# Varying a nanobody against a phage late-transcription coactivator

Starting nanobody: QVQLQESGGGLVQAGGSLRLSCAASGSISRIPPMGWYRQAPGKEREFVAGITRRGRTRYADSVKGRFTISRDNAKNTVYLQMNSLKPEDTAVYYCAVIALERSDDGDGDLALEKYWGQGTQVTVSS

Target, a phage late-transcription coactivator: MEGKMFKNTNEFSLFIESLVVEKRISHMDAVLLYCEQNFIDPEDISGMINKNLKQKIERDMIELNYLPKKGTLDI

Computed backbone of the complex, before any changes:
């Protein structure tokens, strides 16, 4: 993945989704992995993320923040 | 469109030091992520060191503790300070820039493009 280049946001976003499947990691972690490998600050890559990937990242973040509270509520 | 100009290569004895420079020019609105790669004869090009726009650094294991990457944002220039050089560091060293640019696909889309310098020879004699 190091040195991979992309001509548009859809191509980048589809690549990120392929990393999610291949490495069995969250969408956010796939973006962070790409940034680490290519010396890109994560704050600077948001413009390469299409609408579908943004929604999946948001969904992942909600699930990570909420899962323990759901288990606790079943008292 | 980005042009890269490398300098600072040369011949040095083992244990010596060199400082490589790479100046980026052209259509740059921000200082991009920059890095150094090297290619020895008969080998594939390998990553050496990289620095993000915000100054975060990463190094190949083979150079950690000996090489230091830094940048001068005012000059759009990255430096590679190479200390304690070994014969196995002999290679052509290439500067690379990763640029976030407008896509050729039209309205408002973005692309990631990589630009390479011409390379500078580093030779470390025993």
């Amino acid at each position: 993945m190091e040195g991979k280049m992309f001509k548009n946001t859809n191509e980048f976003s589809l690549f990120i989704e392929s990393l999610v499947v291949e490495k069995r990691i969250s969408h956010m972690d796939a973006v962070l992995l790409y940034c680490e490998q290519n010396f890109i600050d994560p704050e600077d890559i948001s413009g390469m993320i299409n609408k579908n990937l943004k929604q999946k990242i948001e969904r992942d973040m909600i699930e990570l923040n909420y899962l323990p509270k759901k288990g606790t509520l079943d008292i | 469109q980005v042009q890269l100009q490398e300098s600072g290569g040369g011949l040095v004895q083992a244990g010596g030091s060199l400082r490589l420079s790479c100046a980026a020019s052209g259509s740059i609105s921000r200082i991009p992520p920059m890095g150094w790669y090297r290619q020895a004869p008969g080998k594939e090009r390998e990553f050496v060191a990289g620095i993000t726009r915000r100054g975060r650094t990463r190094y190949a294991d083979s150079v950690k503790g000996r090489f230091t990457i830094s940048r001068d944002n005012a000059k759009n220039t990255v430096y590679l300070q190479m200390n304690s050089l070994k014969p196995e560091d002999t290679a052509v060293y290439y500067c690379a820039v990763i640029a976030l640019e407008r896509s050729d696909d039209g309205d408002g889309d973005l692309a990631l493009e990589k630009y390479w310098g011409q390379g500078t020879q580093v030779t470390v004699s025993s």

The nanobody sits with CDR2 against target F39, I40 and the acidic D41, E43 and D44. CDR3 follows the target from M5 to T9 and reaches its helical residues Y34 and M48. All structures and effects here are computed predictions and may not reflect real binding.

Numbering is sequential along each chain, not by an antibody scheme, and residues are the binder's unless marked as the target's. Each variant is compared with the parent sequence, the best design so far.

## R30Y+L112G

R30 grazes target D44, while L112 lies against target F6, F12, Y34 and M48. Introducing these replacements sharply decreases predicted affinity. No reliable pose emerges, possibly because glycine leaves that hydrophobic patch uncovered.

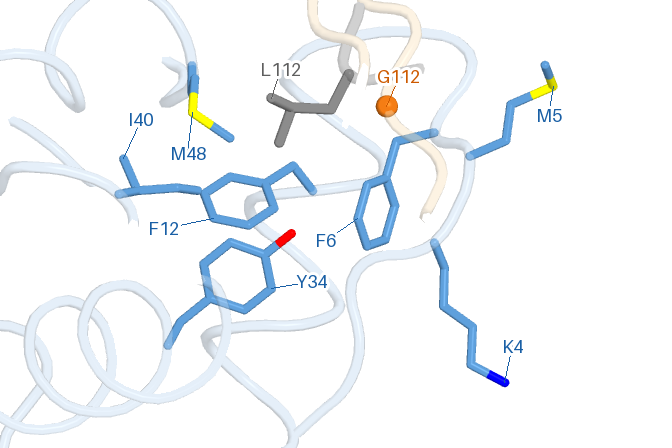
L112G near target F6, F12, Y34 and M48, with the old side chain gray, the new residue orange and target residues blue. In every panel, a dashed line is a polar contact in that particular model; only those that persist from model to model count as bonds in the text.

## R30S+T52V+R53L

R30 is peripheral, T52 and R53 hydrogen-bond to target D41, and R53 forms a salt bridge with target D44. Predicted binding is severely impaired. The variant cannot be placed confidently, leaving the cause unresolved.

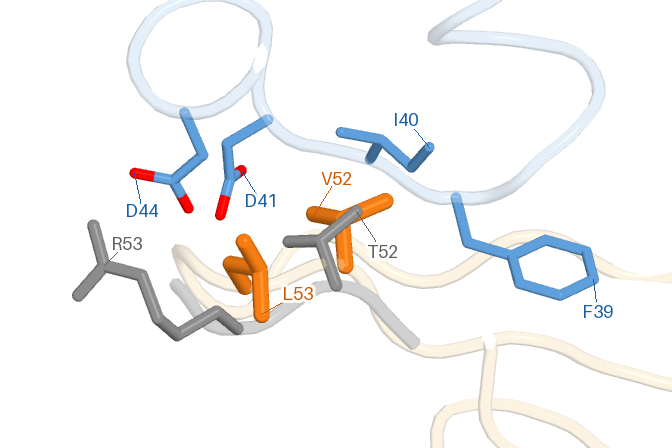
R53L and T52V, laid onto the parent pose, near target F39, D41 and D44.

## K114M

K114, in CDR3, rests against target M5. The binder bearing K114M is predicted to far outperform the parent sequence and is carried forward. Methionine keeps the contact, and L110 gains a backbone hydrogen bond with target T9. An uncharged side chain probably suits the nonpolar neighbor better.

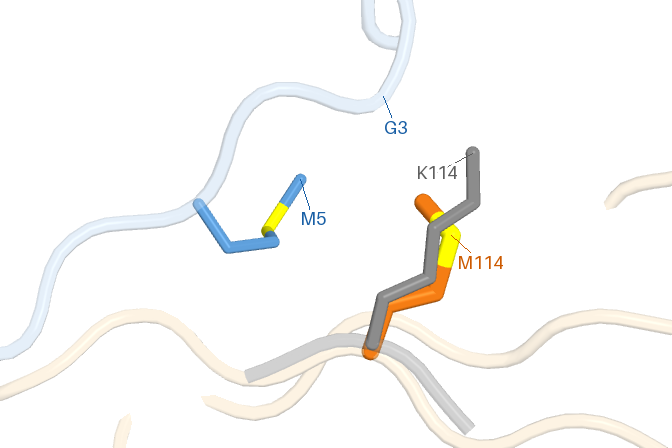
K114M beside target G3 and M5.

## P32L+R58K+A96L

P32 and A96 lack steady contacts, while R58 touches target E36 and Q37. Introducing these replacements increases predicted affinity, and all are kept. L32 meets target I40 and D44, K58 target F39, and L96 target M1. Added nonpolar contact may help, though no single replacement can be credited.

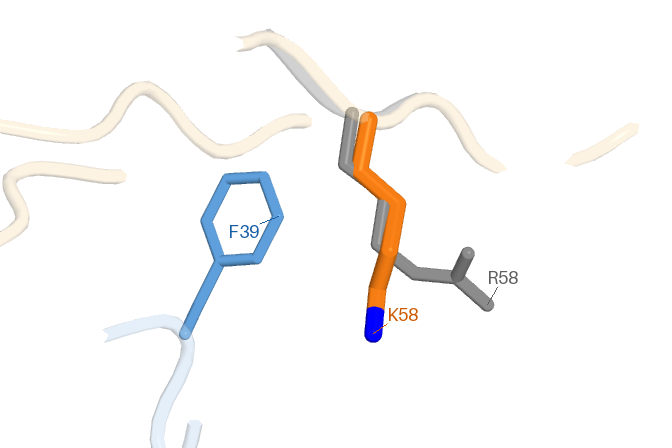
R58K beside target F39, with the old binder laid onto the new pose.

## G50L+T52Y+R56Y

These CDR2 residues border target F39, and T52 and R56 make polar contacts with target D41. Modelled binding is impaired. L50 and Y52 lie against target F39, but neither tyrosine bonds to target D41. Bulky rings may fit this area poorly.

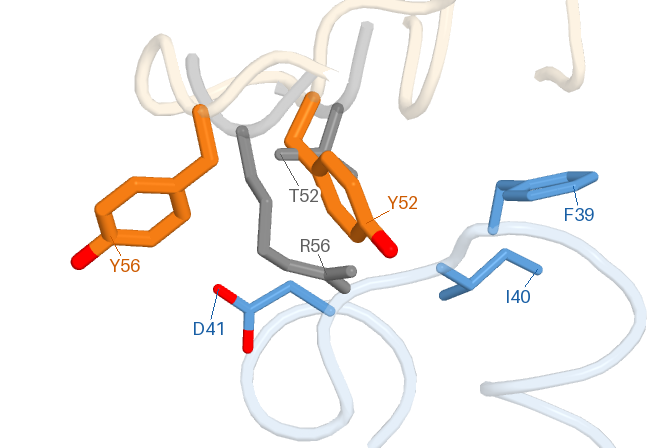
T52Y and R56Y near target F39, I40 and D41.

## I51V+R53Y+L96F

I51 skims target F39, R53 now only brushes target D41 and D44, and L96 contacts target M1. The binder bearing these replacements is predicted to perform like the parent sequence, which stays. F96 has no steady partner, but R30 gains a salt bridge to target D44, perhaps compensating.

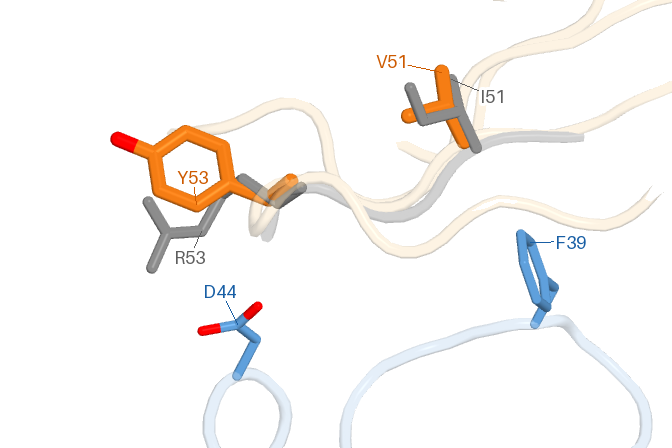
R53Y and I51V near target F39 and D44.

## R54L+A111I+L112D

R54 engages target D41 and D44, A111 touches target K7, and L112 occupies the hydrophobic patch. Introducing these replacements greatly decreases predicted affinity. There is no dependable pose. Burying aspartate among nonpolar groups is a plausible cost, as is removing a positive charge near the target's acids.

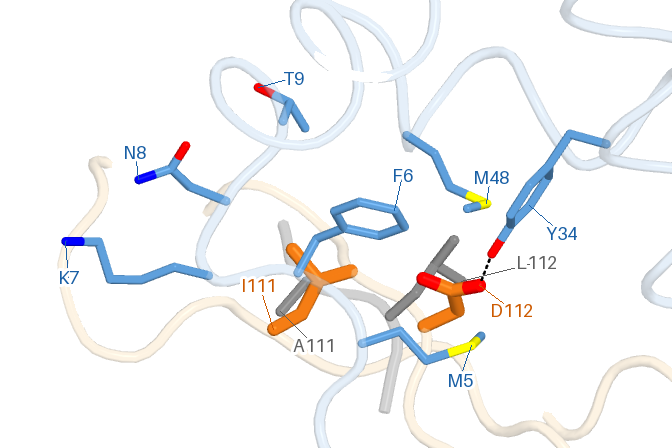
L112D and A111I near target F6, K7, Y34 and M48.

## L32Q+T52N+K58L

L32 contacts target I40 and D44, T52 bonds to target D41, and K58 leans on target F39. Computed binding is strongly impaired. N52 and L58 keep those contacts, but Q32 leaves target I40, and R54 loses its backbone bond to target D41. These shifts do not fully explain so large a drop.

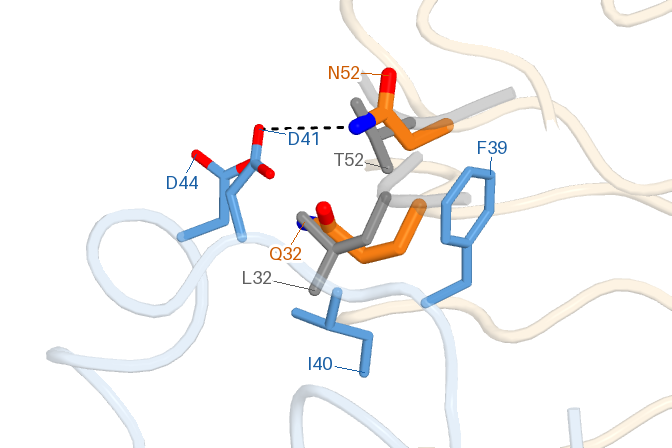
T52N and L32Q near target F39, I40, D41 and D44.

## G50L

G50 scarcely reaches target F39. The binder bearing G50L is predicted to match the parent sequence and is not kept. Leucine reaches the ring, but I98 loses target I40 and L112 its packing against target F6, suggesting an even trade. This points to the tyrosines as the likelier problem in G50L+T52Y+R56Y.

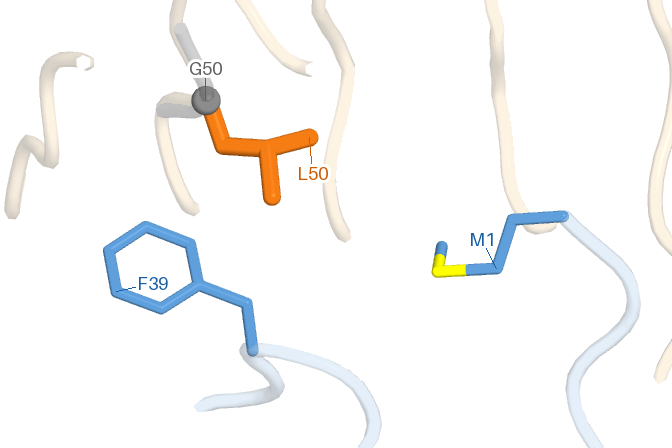
G50L beside target M1 and F39.

## I98R+E101V

In CDR3, I98 touches target M5, N38 and I40, while E101 has no steady partner. Introducing the pair increases predicted affinity, giving a new parent sequence. R98 hydrogen-bonds to target Y34, N38 and the target's K4 backbone. That network probably helps, although V101, still without contacts, may contribute by removing a negative charge.

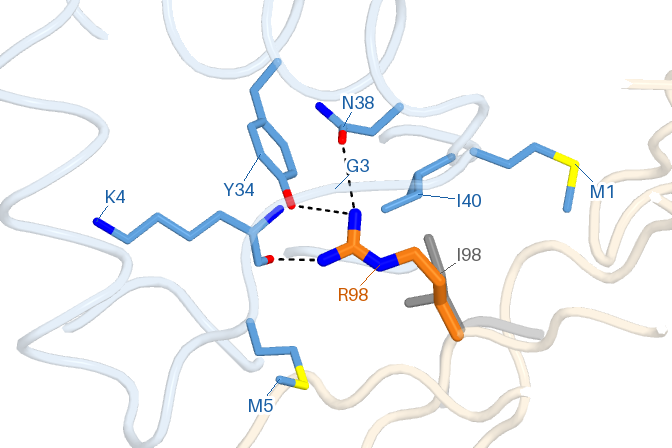
I98R among target G3, K4, Y34 and N38.

## T52E

T52 contacts target F39 and hydrogen-bonds to target D41. Predicted binding is preserved, and the parent sequence stands. Glutamate puts a like charge near target D41, and R56 loses its salt bridge there. The contacts do not explain this tolerance, but neither bond appears essential.

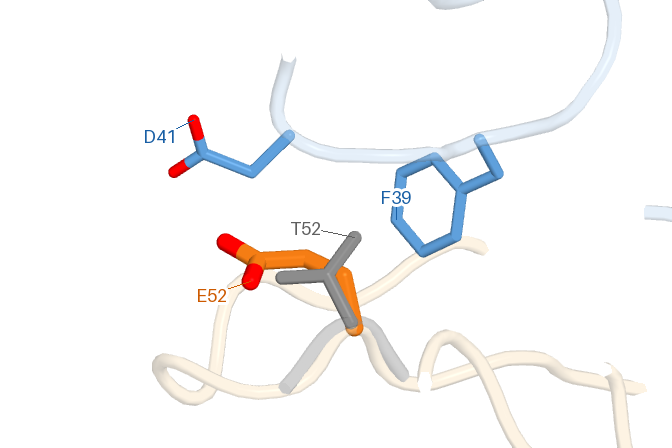
T52E beside target F39 and D41.

## P33V

P33, in CDR1, touches target M1, F39 and I40. The binder bearing P33V is expected to perform like the parent sequence, so proline stays. Valine retains only target M1, which Y37 now also touches, perhaps offsetting the loss.

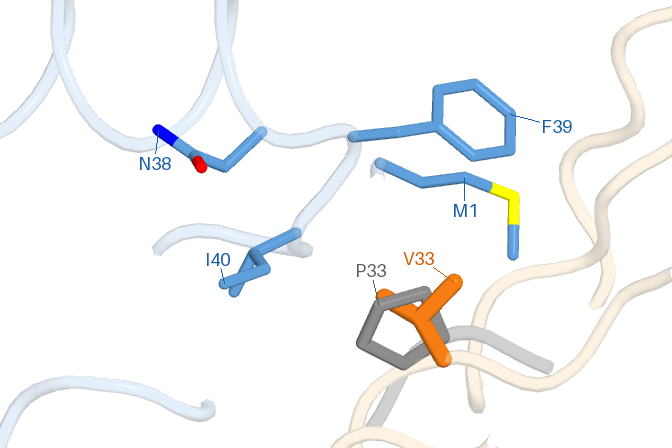
P33V near target M1, F39 and I40.

## R56M+L100N+A111L

R56 engages target F39 and D41, L100 target M48, and A111 target K7. Introducing these replacements decreases predicted affinity. L111 adds target N8, but M56 disengages and N100 hardly reaches target M48. The lost packing may outweigh the gain.

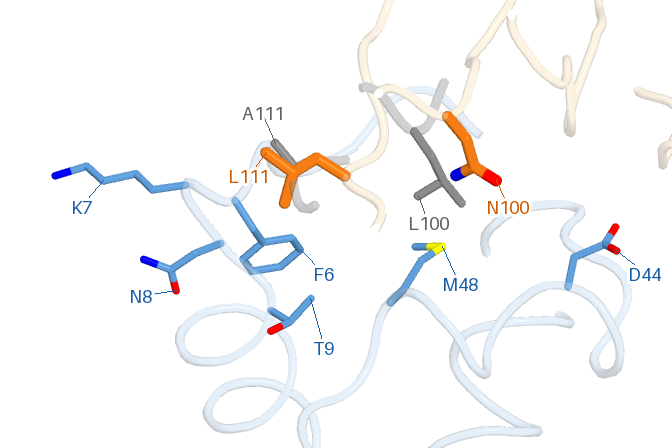
A111L and L100N near target K7, N8 and M48.

## L96P+R98K

L96 rests on target M1 and E2, and R98 bonds to target K4, Y34 and N38. Modelled binding is impaired. P96 makes no steady contact, and K98 hydrogen-bonds only to target N38. Lysine probably cannot reproduce arginine's spread of donors, and proline may distort the backbone.

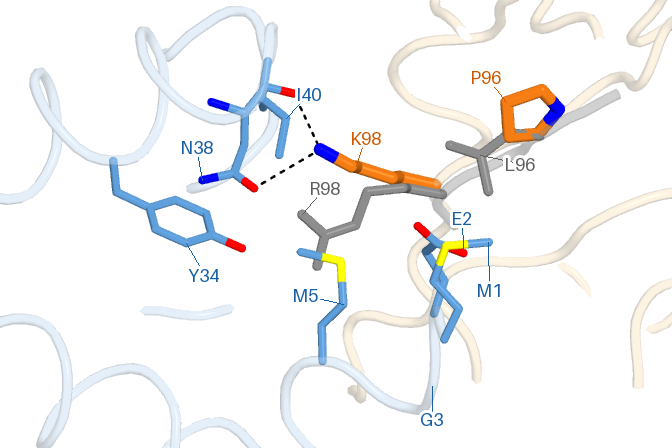
R98K and L96P near target M1, E2, Y34 and N38.

## G50A+D109A+L110G

G50 brushes target M1 and F39, D109 hydrogen-bonds to target T9, and L110 covers target G47. The binder bearing these replacements is predicted to fall far below the parent sequence. A50 gains packing, but A109 and G110 nearly lose touch with the target, suggesting that this stretch anchors CDR3.

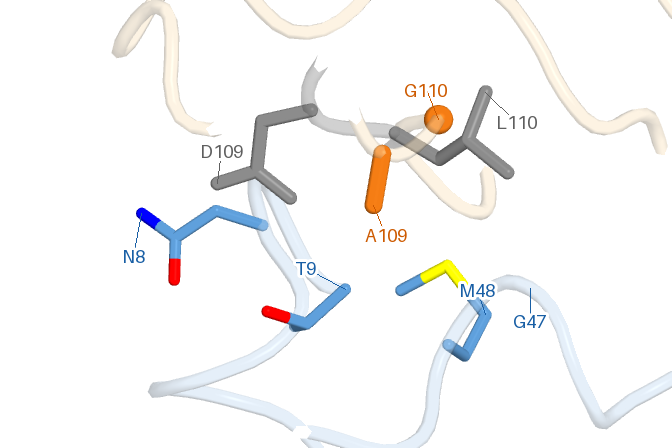
L110G and D109A near target N8, T9, G47 and M48.

## D105G+D109N+L112I

D105 bonds to target N8 and D109 to target T9, while L112 fills the hydrophobic patch. Introducing these replacements decreases predicted affinity. G105 loses its bond, N109 still bonds to target T9, and I112 trades target Y34 for target F12 and I45. The lost bond, a looser loop or altered packing could each be responsible.

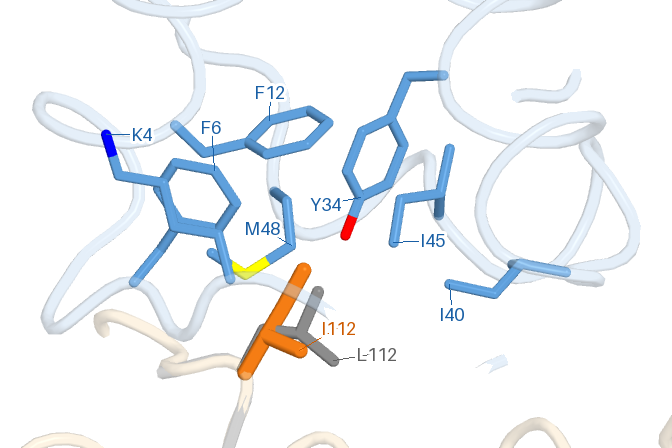
L112I among target F6, F12, Y34, I45 and M48.

## T57V

T57, in CDR2, only grazes target F39. Predicted binding is preserved, and the replacement is not kept. Valine is equally peripheral, so the hydroxyl seems to matter little.

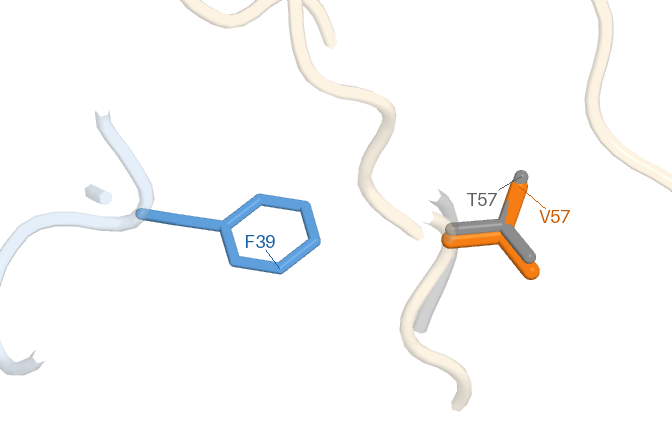
T57V beside target F39.

## What this target wants from a binder

The best design carries P32L+R58K+A96L+I98R+E101V+K114M. It has a confidently modelled interface and is predicted to bind far better than the start.

Final sequence: QVQLQESGGGLVQAGGSLRLSCAASGSISRILPMGWYRQAPGKEREFVAGITRRGRTKYADSVKGRFTISRDNAKNTVYLQMNSLKPEDTAVYYCLVRALVRSDDGDGDLALEMYWGQGTQVTVSS

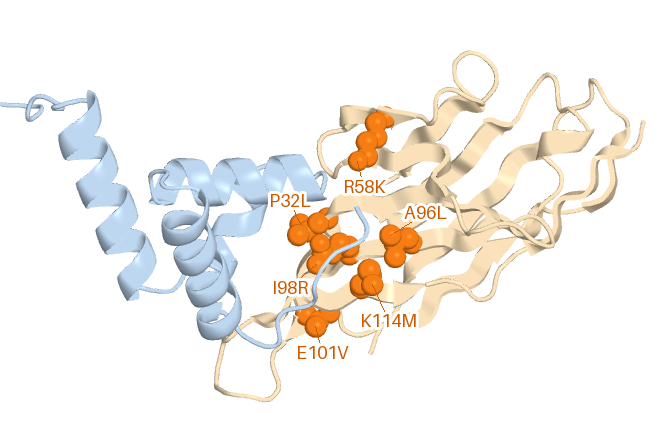
The final complex, with the target pale blue, the binder pale orange and side chains that differ from the start as orange spheres.

The predictions favor a CDR3 combining nonpolar packing with hydrogen bonds. Methionine at 114, beside target M5, is the only gain traced to one replacement. Grouped replacements support leucine at 112 against target F6, Y34 and M48, and leucines at 96, 100 and 110 against target M1, M48 and G47, respectively. They also support arginine at 98, bridging target K4, Y34 and N38, and hydrogen-bonding aspartates at 105 and 109 for target N8 and T9.

Around target F39, I40 and the neighboring acids, the predictions favor leucine at 32 and a largely basic CDR2. This side has some latitude, tolerating P33V, G50L, T52E and T57V individually.

They disfavor variants that put glycine or aspartate at 112, strip the side chains from 109 and 110, place tyrosines at both 52 and 56, or carry R30S+T52V+R53L or L32Q+T52N+K58L. Each warning comes from combined replacements, so the cost of any one remains uncertain.